# Nanobody variants against a bacterial DUF4926 protein

A tyrosine on a β-strand, among small hydrophobic residues and several glutamates, is the landmark of this site on a bacterial DUF4926 domain-containing protein. The binder was a 122-residue nanobody (VHH). No experiment stands behind the structures or binding outcomes below; all are computed predictions.

Target sequence: MKLLDVVALLEDLPQLGLYCGQVGTIVEVYEPTVFEVEFSDTSGRAYAIETLQENQLMLLHHSPLEPKNLAVNIG

Starting nanobody: QVQLVESGGGLVQAGGSLRLSCAASGRTSSIRSLAWFRRAPGKEREFVAAIYWKSGRTYYTDSVKGRFTISRDHAKNTVSLQMNSLRPEDTAVYYCAANIKIRDGIINADSWGQGTRVTVSA

In silico complex, binder last:
Amino acid sequence: MKLLDVVALLEDLPQLGLYCGQVGTIVEVYEPTVFEVEFSDTSGRAYAIETLQENQLMLLHHSPLEPKNLAVNIG
Amino acid sequence: QVQLVESGGGLVQAGGSLRLSCAASGRTSSIRSLAWFRRAPGKEREFVAAIYWKSGRTYYTDSVKGRFTISRDHAKNTVSLQMNSLRPEDTAVYYCAANIKIRDGIINADSWGQGTRVTVSA
């Protein structure tokens, strides 16, 4: 995981008002496994910034690795 | 514990410039971000600008975008706020703060300086 990666929260953190499945962007890297994550609403306004560990996050892939092979999934 | 000391405040005419500085000492290895907040007379403390210590990523409140620039100096453990095109509404006590957090859209911080007064006269 690196700067600007998009991640999803893997657990509920109700003390922070954050819940599993919420999507954020990595905005700082402190350690190989510790990240600052910005959670923004649909207007782009950050509603939370929290320090989270790699094991609390799932890296999201928003681009296909092999776009030409997507025909198998369509057809 | 992080100690934060602001300097550079003063009296300036509208349209003028000031540069604020904040020196960090103590447990400076705990610094993740540095920020400026301000409190105008009779108002709540409000966020002005922030910078992440390692990446240099910056944030600004809308009313200061294009006029204020936050910057950092790793060697000196300082953060600066260059304030240009100052207006009377920028009059406030400016506070240096460390390690910003956003919860429910509210920006706060873990550590605070004592503040430096900025007065912008018409």

Numbering runs sequentially along each chain, not by an antibody scheme. Each variant was made from, and compared with, the template: the best design up to that point.

## 1. Y52N

With Y52N in CDR2, predicted binding went down. Neither the start nor this variant could be placed reliably on the target, so no contact explained the cost of trading an aromatic ring for a small amide.

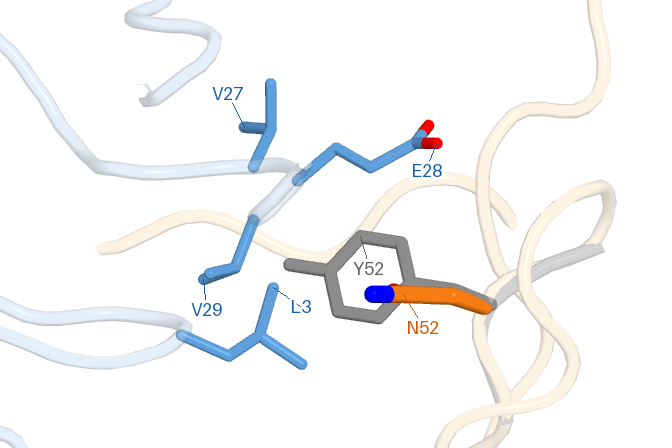
Y52N near target Val27 and Glu28, with the template laid onto the variant's pose (old side chain gray, new one orange, target residues blue). Each close-up shows one of several predicted models, with close polar atoms joined by dashes; the discussion ignores those that don't recur across predictions.

## 2. K54R, K101R, G105F

K54R in CDR2 with K101R and G105F in CDR3 was predicted to be detrimental relative to the template. Both positive charges were kept and a flexible glycine became bulky, but the pose remained uncertain and no single mutation could be blamed.

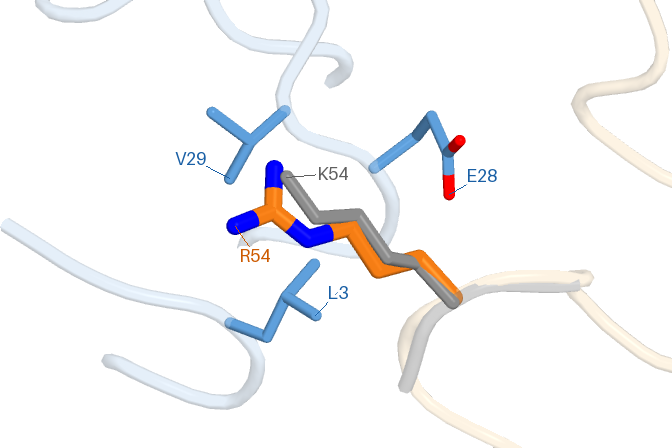
K54R near target Leu3, Glu28 and Val29, with the template overlaid on the variant's pose.

## 3. R32I, R57M, R103F

Applied together, R32I, R57M and R103F were predicted to harm binding. Each CDR exchanged an arginine for a hydrophobic residue. Losing positive charge may have suited this acidic site poorly, though there was no dependable pose to confirm it.

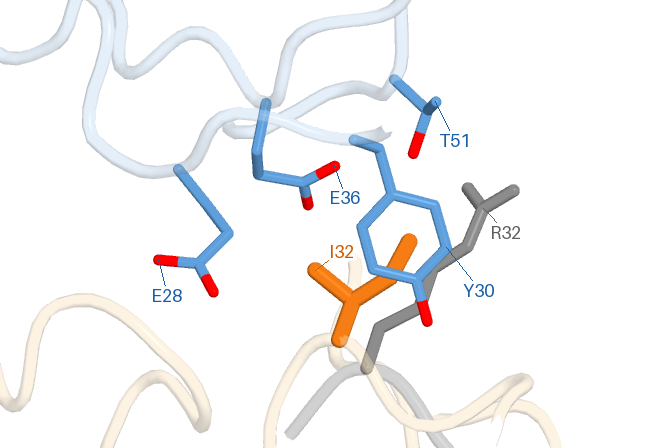
R32I near target Glu28, Tyr30, Glu36 and Thr51.

## 4. Y52H

Adding Y52H was expected to make binding weaker. Like asparagine, histidine put a smaller, more polar side chain at this CDR2 position, and the binding mode stayed unresolved.

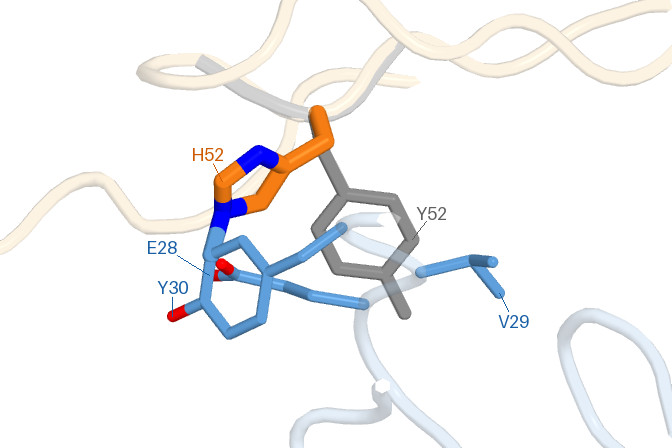
Y52H near target Glu28, Val29 and Tyr30, with the template overlaid on the variant's pose.

## 5. I102D

The prediction for I102D was a worse binder. It replaced a hydrophobic CDR3 side chain with a carboxylate, plausibly unwelcome near an acidic surface, but yielded no trustworthy contacts.

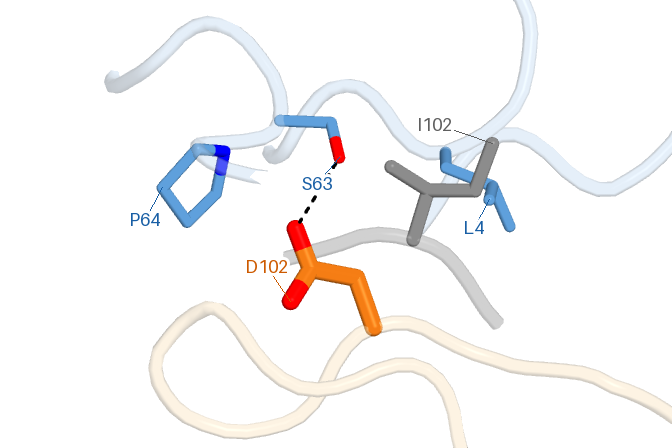
I102D near target Leu4, Ser63 and Pro64, with the template overlaid on the variant's pose.

## 6. I102Y

Modelled binding after I102Y was worse than that of the template. A large aromatic ring at this CDR3 position did not settle the nanobody on the target.

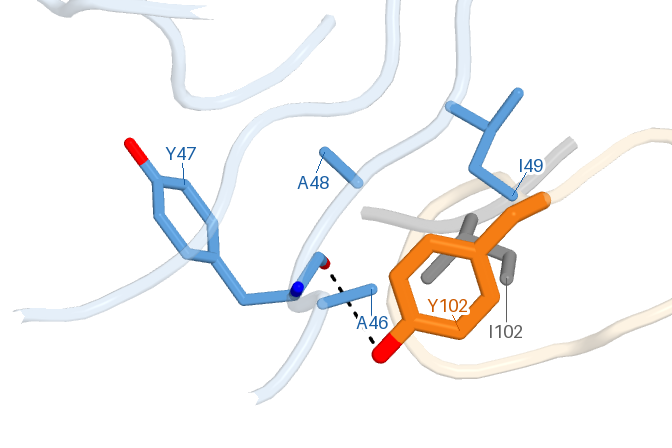
I102Y beside target Ala46, Tyr47, Ala48 and Ile49.

## 7. S55K, R57Y, I102W

With S55K and R57Y in CDR2 and I102W in CDR3, predicted binding fell. The placement was again unreliable and the three effects could not be separated. The starting design remained the template.

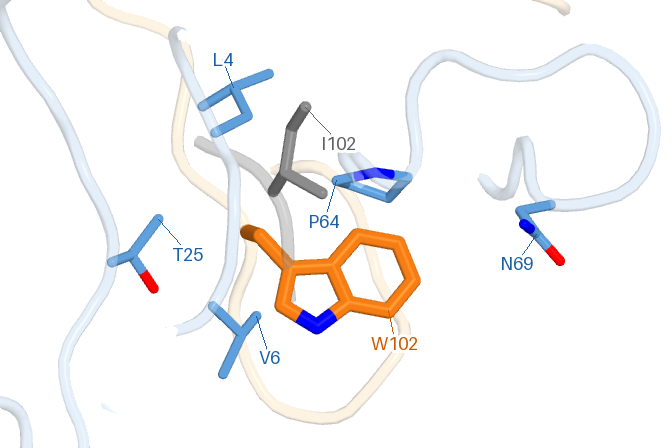
I102W near target Leu4, Val6 and Thr25, with the template overlaid on the variant's pose.

## 8. I102M

Relative to the template, I102M was predicted to benefit binding, and it was carried forward. The nanobody now adopted a well-defined pose. Its Met102 lay against target Ala46, Tyr47, Ala48 and Ile49 and made a main-chain hydrogen bond with the backbone of Ile49. Methionine is hydrophobic, unbranched and flexible, so it probably fitted this strand in a way that isoleucine, aspartate and tyrosine could not.

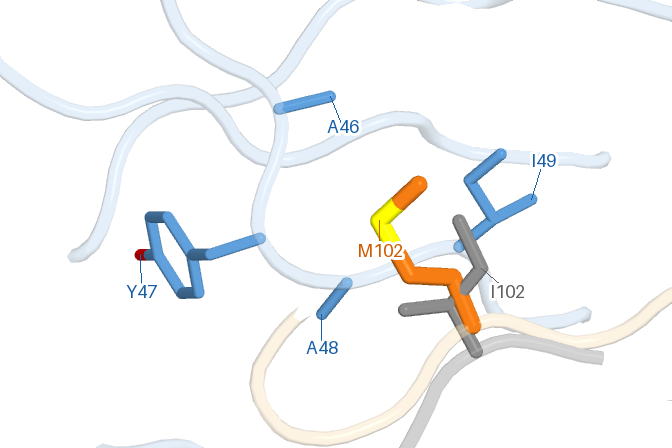
I102M beside target Ala46 to Ile49, with the previous template overlaid on the variant's pose.

## 9. R103K

Applied to the new template, R103K was predicted to be neutral and was not kept. Arg103 in CDR3 had rested against target Glu50 and formed a salt bridge with it. Lysine instead touched target Leu16 and hydrogen-bonded to the backbone of target Gln15, apparently an even exchange.

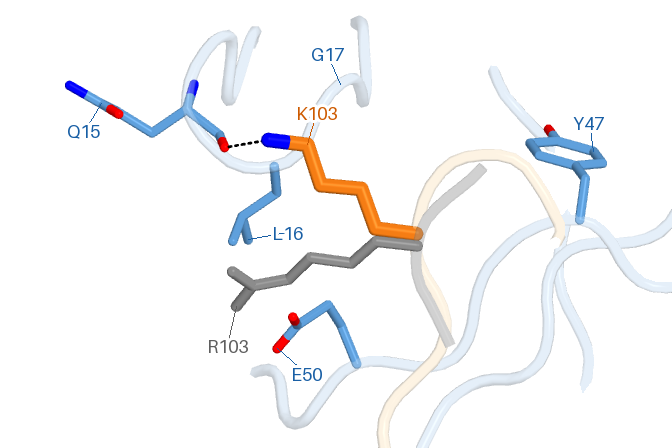
R103K near target Gln15, Leu16 and Glu50.

## 10. I100G

Adding I100G was expected to make binding much weaker. Ile100 in CDR3 had only grazed target Glu36, yet with glycine the defined pose disappeared. So slight a contact did not explain the loss; the isoleucine may have supported the shape of the loop.

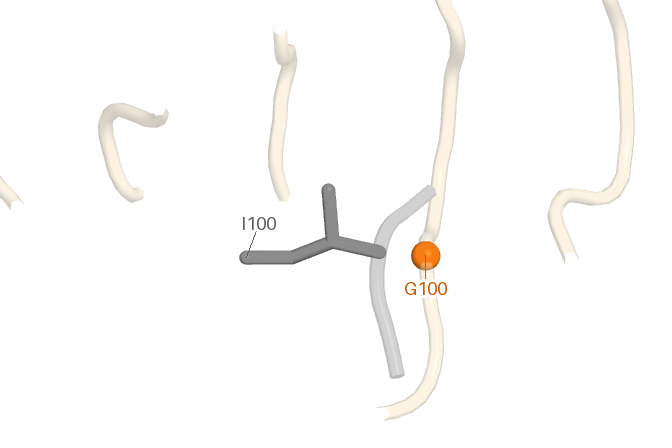
I100G, with no target residue close enough to draw.

## 11. T58V, K101Y, M102I

T58V, K101Y and M102I together gave a far worse predicted binder. In the template, Thr58 in CDR2 had made no lasting contact, Lys101 had brushed target Ile49, and Met102 had covered target Ala46 to Ile49. The variant could no longer be placed reliably. Undoing the methionine was a plausible cause, although this variant did not isolate it.

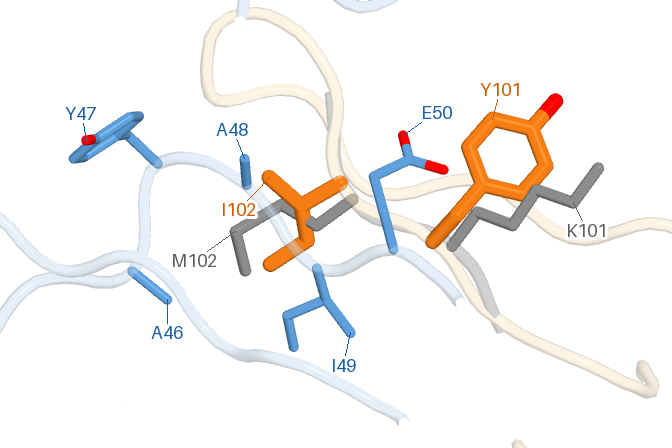
M102I and K101Y beside target Ala46 to Glu50.

## 12. R57I

Computed binding after R57I was better than that of the template, and the mutation was kept. Arg57 in CDR2 had contacted target Val27 and formed a salt bridge with target Glu38. Isoleucine retained only the valine contact. A compact hydrophobic partner for Val27 seemed to be worth more than the ion pair, perhaps because charged groups must shed water to interact.

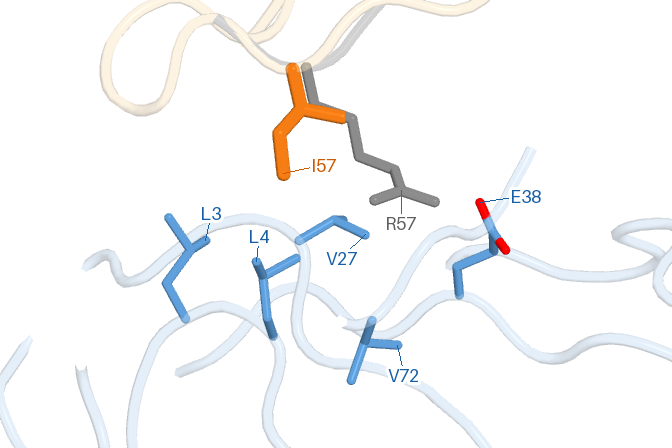
R57I near target Leu3, Leu4, Val27 and Glu38.

## 13. M102I

With M102I alone, predicted binding dropped sharply. The binder's Ile102 still met target Ala46 to Ile49 and kept the backbone hydrogen bond. The losses lay elsewhere: binder Tyr59 left target Ile49, and binder Lys101 left target Glu50. The β-branched side chain may have changed how the surrounding loops sat on the strand.

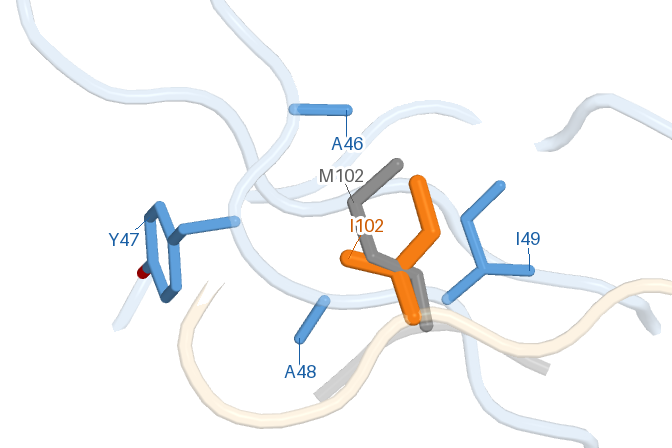
M102I beside target Ala46, Tyr47, Ala48 and Ile49.

## 14. Y52F

Y52F was predicted to be beneficial relative to the template, and it was carried forward. The CDR2 ring stayed against target Val27, Glu28 and Glu36, while the tyrosine's hydrogen bond to Glu36 was lost. Together with the asparagine and histidine variants, this suggested that a nonpolar ring was what mattered, and that the hydroxyl cost more than it returned.

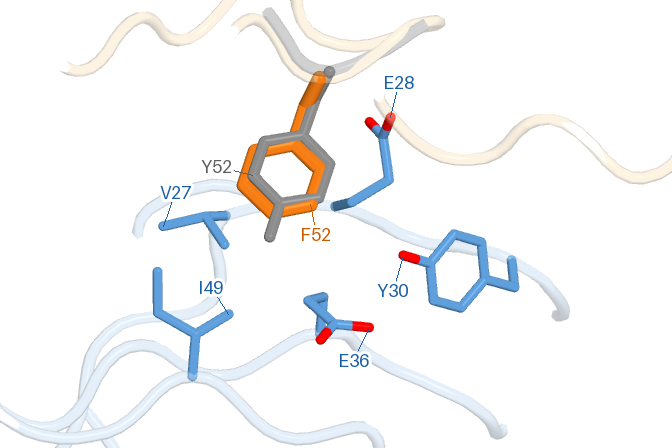
Y52F among target Val27, Glu28, Tyr30 and Glu36.

## 15. R32K

Applied to this template, R32K was predicted to make little difference, so arginine stayed. Both CDR1 side chains leaned on target Tyr30, but lysine lacked the hydrogen bond to target Thr51. A long cationic side chain against the ring appeared to be enough.

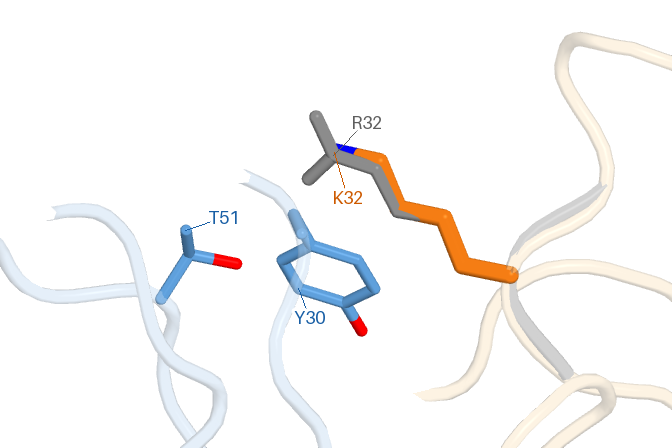
R32K near target Tyr30 and Thr51.

## 16. M102I

Adding M102I to the template carrying Phe52 was expected to weaken binding. Isoleucine kept target Tyr47, Ala48 and Ile49, including the backbone hydrogen bond, but no longer reached Ala46. New contacts from binder Phe52 to target Ile49 and from binder Arg103 to target Leu16 did not make up the difference. The penalty was smaller than in variant 13, but methionine was again preferred.

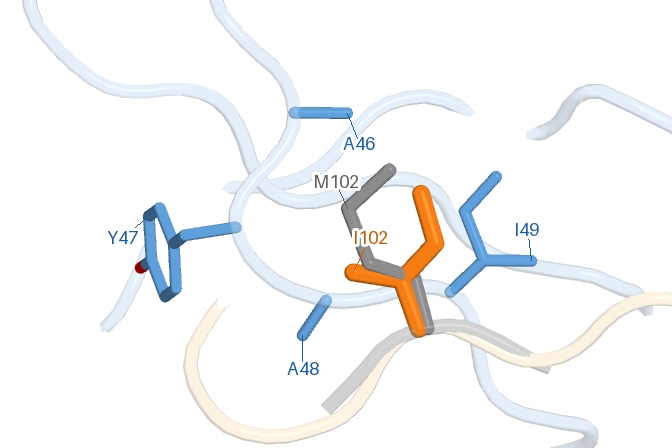
M102I beside target Ala46 to Ile49.

## 17. T58I, G105R, N108T

The prediction for T58I, G105R and N108T was a better binder, and all three entered the template. Binder positions 58 (CDR2) and 108 (CDR3) had no persistent target contact before or after. Gly105 in CDR3 had made a backbone-to-backbone hydrogen bond with target Tyr47. Arginine preserved it, lay against that tyrosine and added a salt bridge to target Asp41, although it also approached the like charge of target Arg45. These contacts could account for the gain, but G105R was never tested alone.

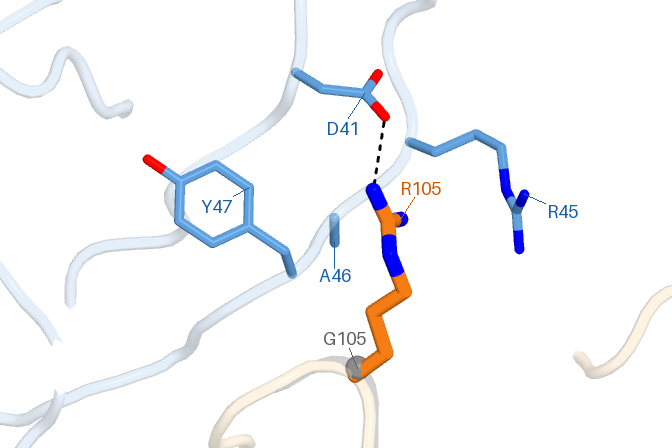
G105R near target Asp41, Arg45, Ala46 and Tyr47.

## 18. I100P

Modelled binding after I100P was far worse than that of the template. As with glycine, replacing a residue that only skimmed target Glu36 left no reliable pose. Glycine loosens a backbone and proline restricts it, so both results pointed to a structural role for Ile100 in CDR3.

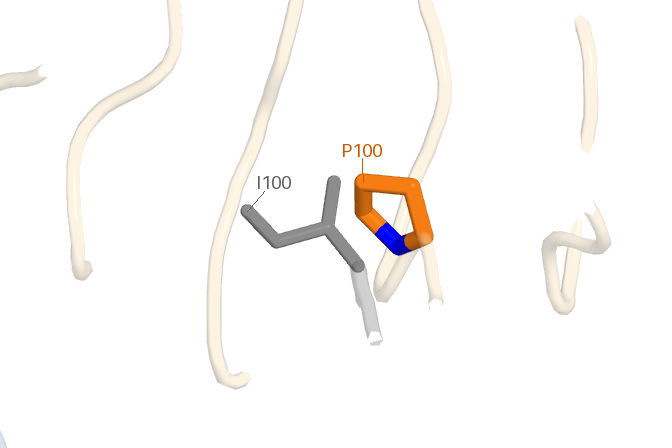
I100P laid onto the template's pose, with no target residue close enough to draw.

## 19. F52L, I57Y, D104N

With F52L and I57Y in CDR2 and D104N in CDR3, predicted binding went down. Binder Leu52 kept target Val27 and Glu28 but lost Glu36, and the backbone hydrogen bond from binder Trp53 to target Glu28 also went. Binder Tyr57 still touched target Val27, and binder Asn104 retained the main-chain bond to target Tyr47. The lost contacts suggested a poorer CDR2 fit, without singling out one mutation.

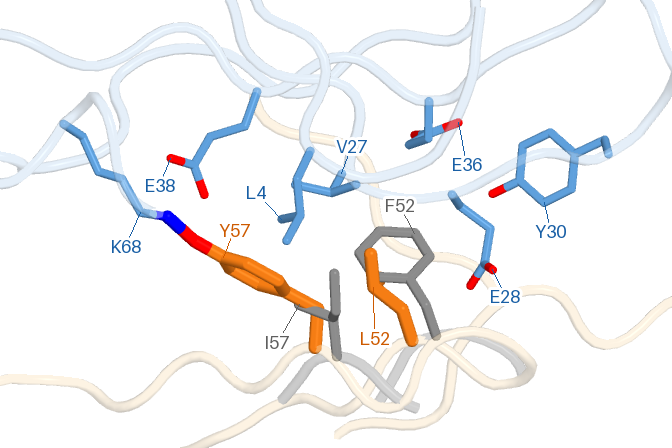
F52L and I57Y near target Val27, Glu28, Glu36 and Glu38.

## The best design

Variant 17 ranked highest, with far better predicted binding than the start and a well-defined modelled interface. It carried Y52F, R57I, T58I, I102M, G105R and N108T.

Final sequence: QVQLVESGGGLVQAGGSLRLSCAASGRTSSIRSLAWFRRAPGKEREFVAAIFWKSGIIYYTDSVKGRFTISRDHAKNTVSLQMNSLRPEDTAVYYCAANIKMRDRIITADSWGQGTRVTVSA

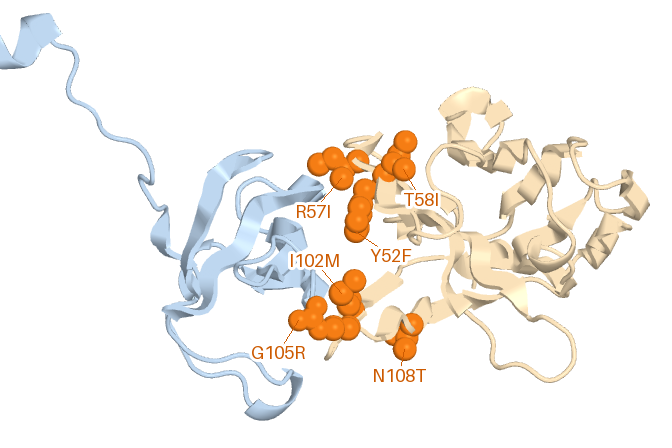
The final complex, with the target pale blue, the binder pale orange and side chains that differ from the start as orange spheres.

## What this target wants from a binder

The predictions favored a CDR3 that ran along target Ala46 to Glu50, with backbone hydrogen bonds from binder position 102 to Ile49 and from positions 104 and 105 to Tyr47. Flexible, hydrophobic methionine was the best residue tried at 102. Around it, binder Lys101, Arg103 and Arg105 paired with target Glu36, Glu50 and Asp41, respectively. Lysine served about as well as arginine at binder position 103, and also at 32, against target Tyr30.

In CDR2, the predictions favored nonpolar side chains over target Val27: phenylalanine at 52 and isoleucine at 57, even at the cost of a hydrogen bond and a salt bridge. Neighboring residues supplied the polar contacts, with binder Trp53, Lys54 and Ser55 hydrogen-bonding to target Glu28, and binder Tyr59 to target Glu38.

The models disfavored smaller polar residues at binder position 52 and isoleucine, aspartate or tyrosine at 102. They strongly disfavored glycine or proline at 100, where isoleucine mattered despite making almost no contact with the target.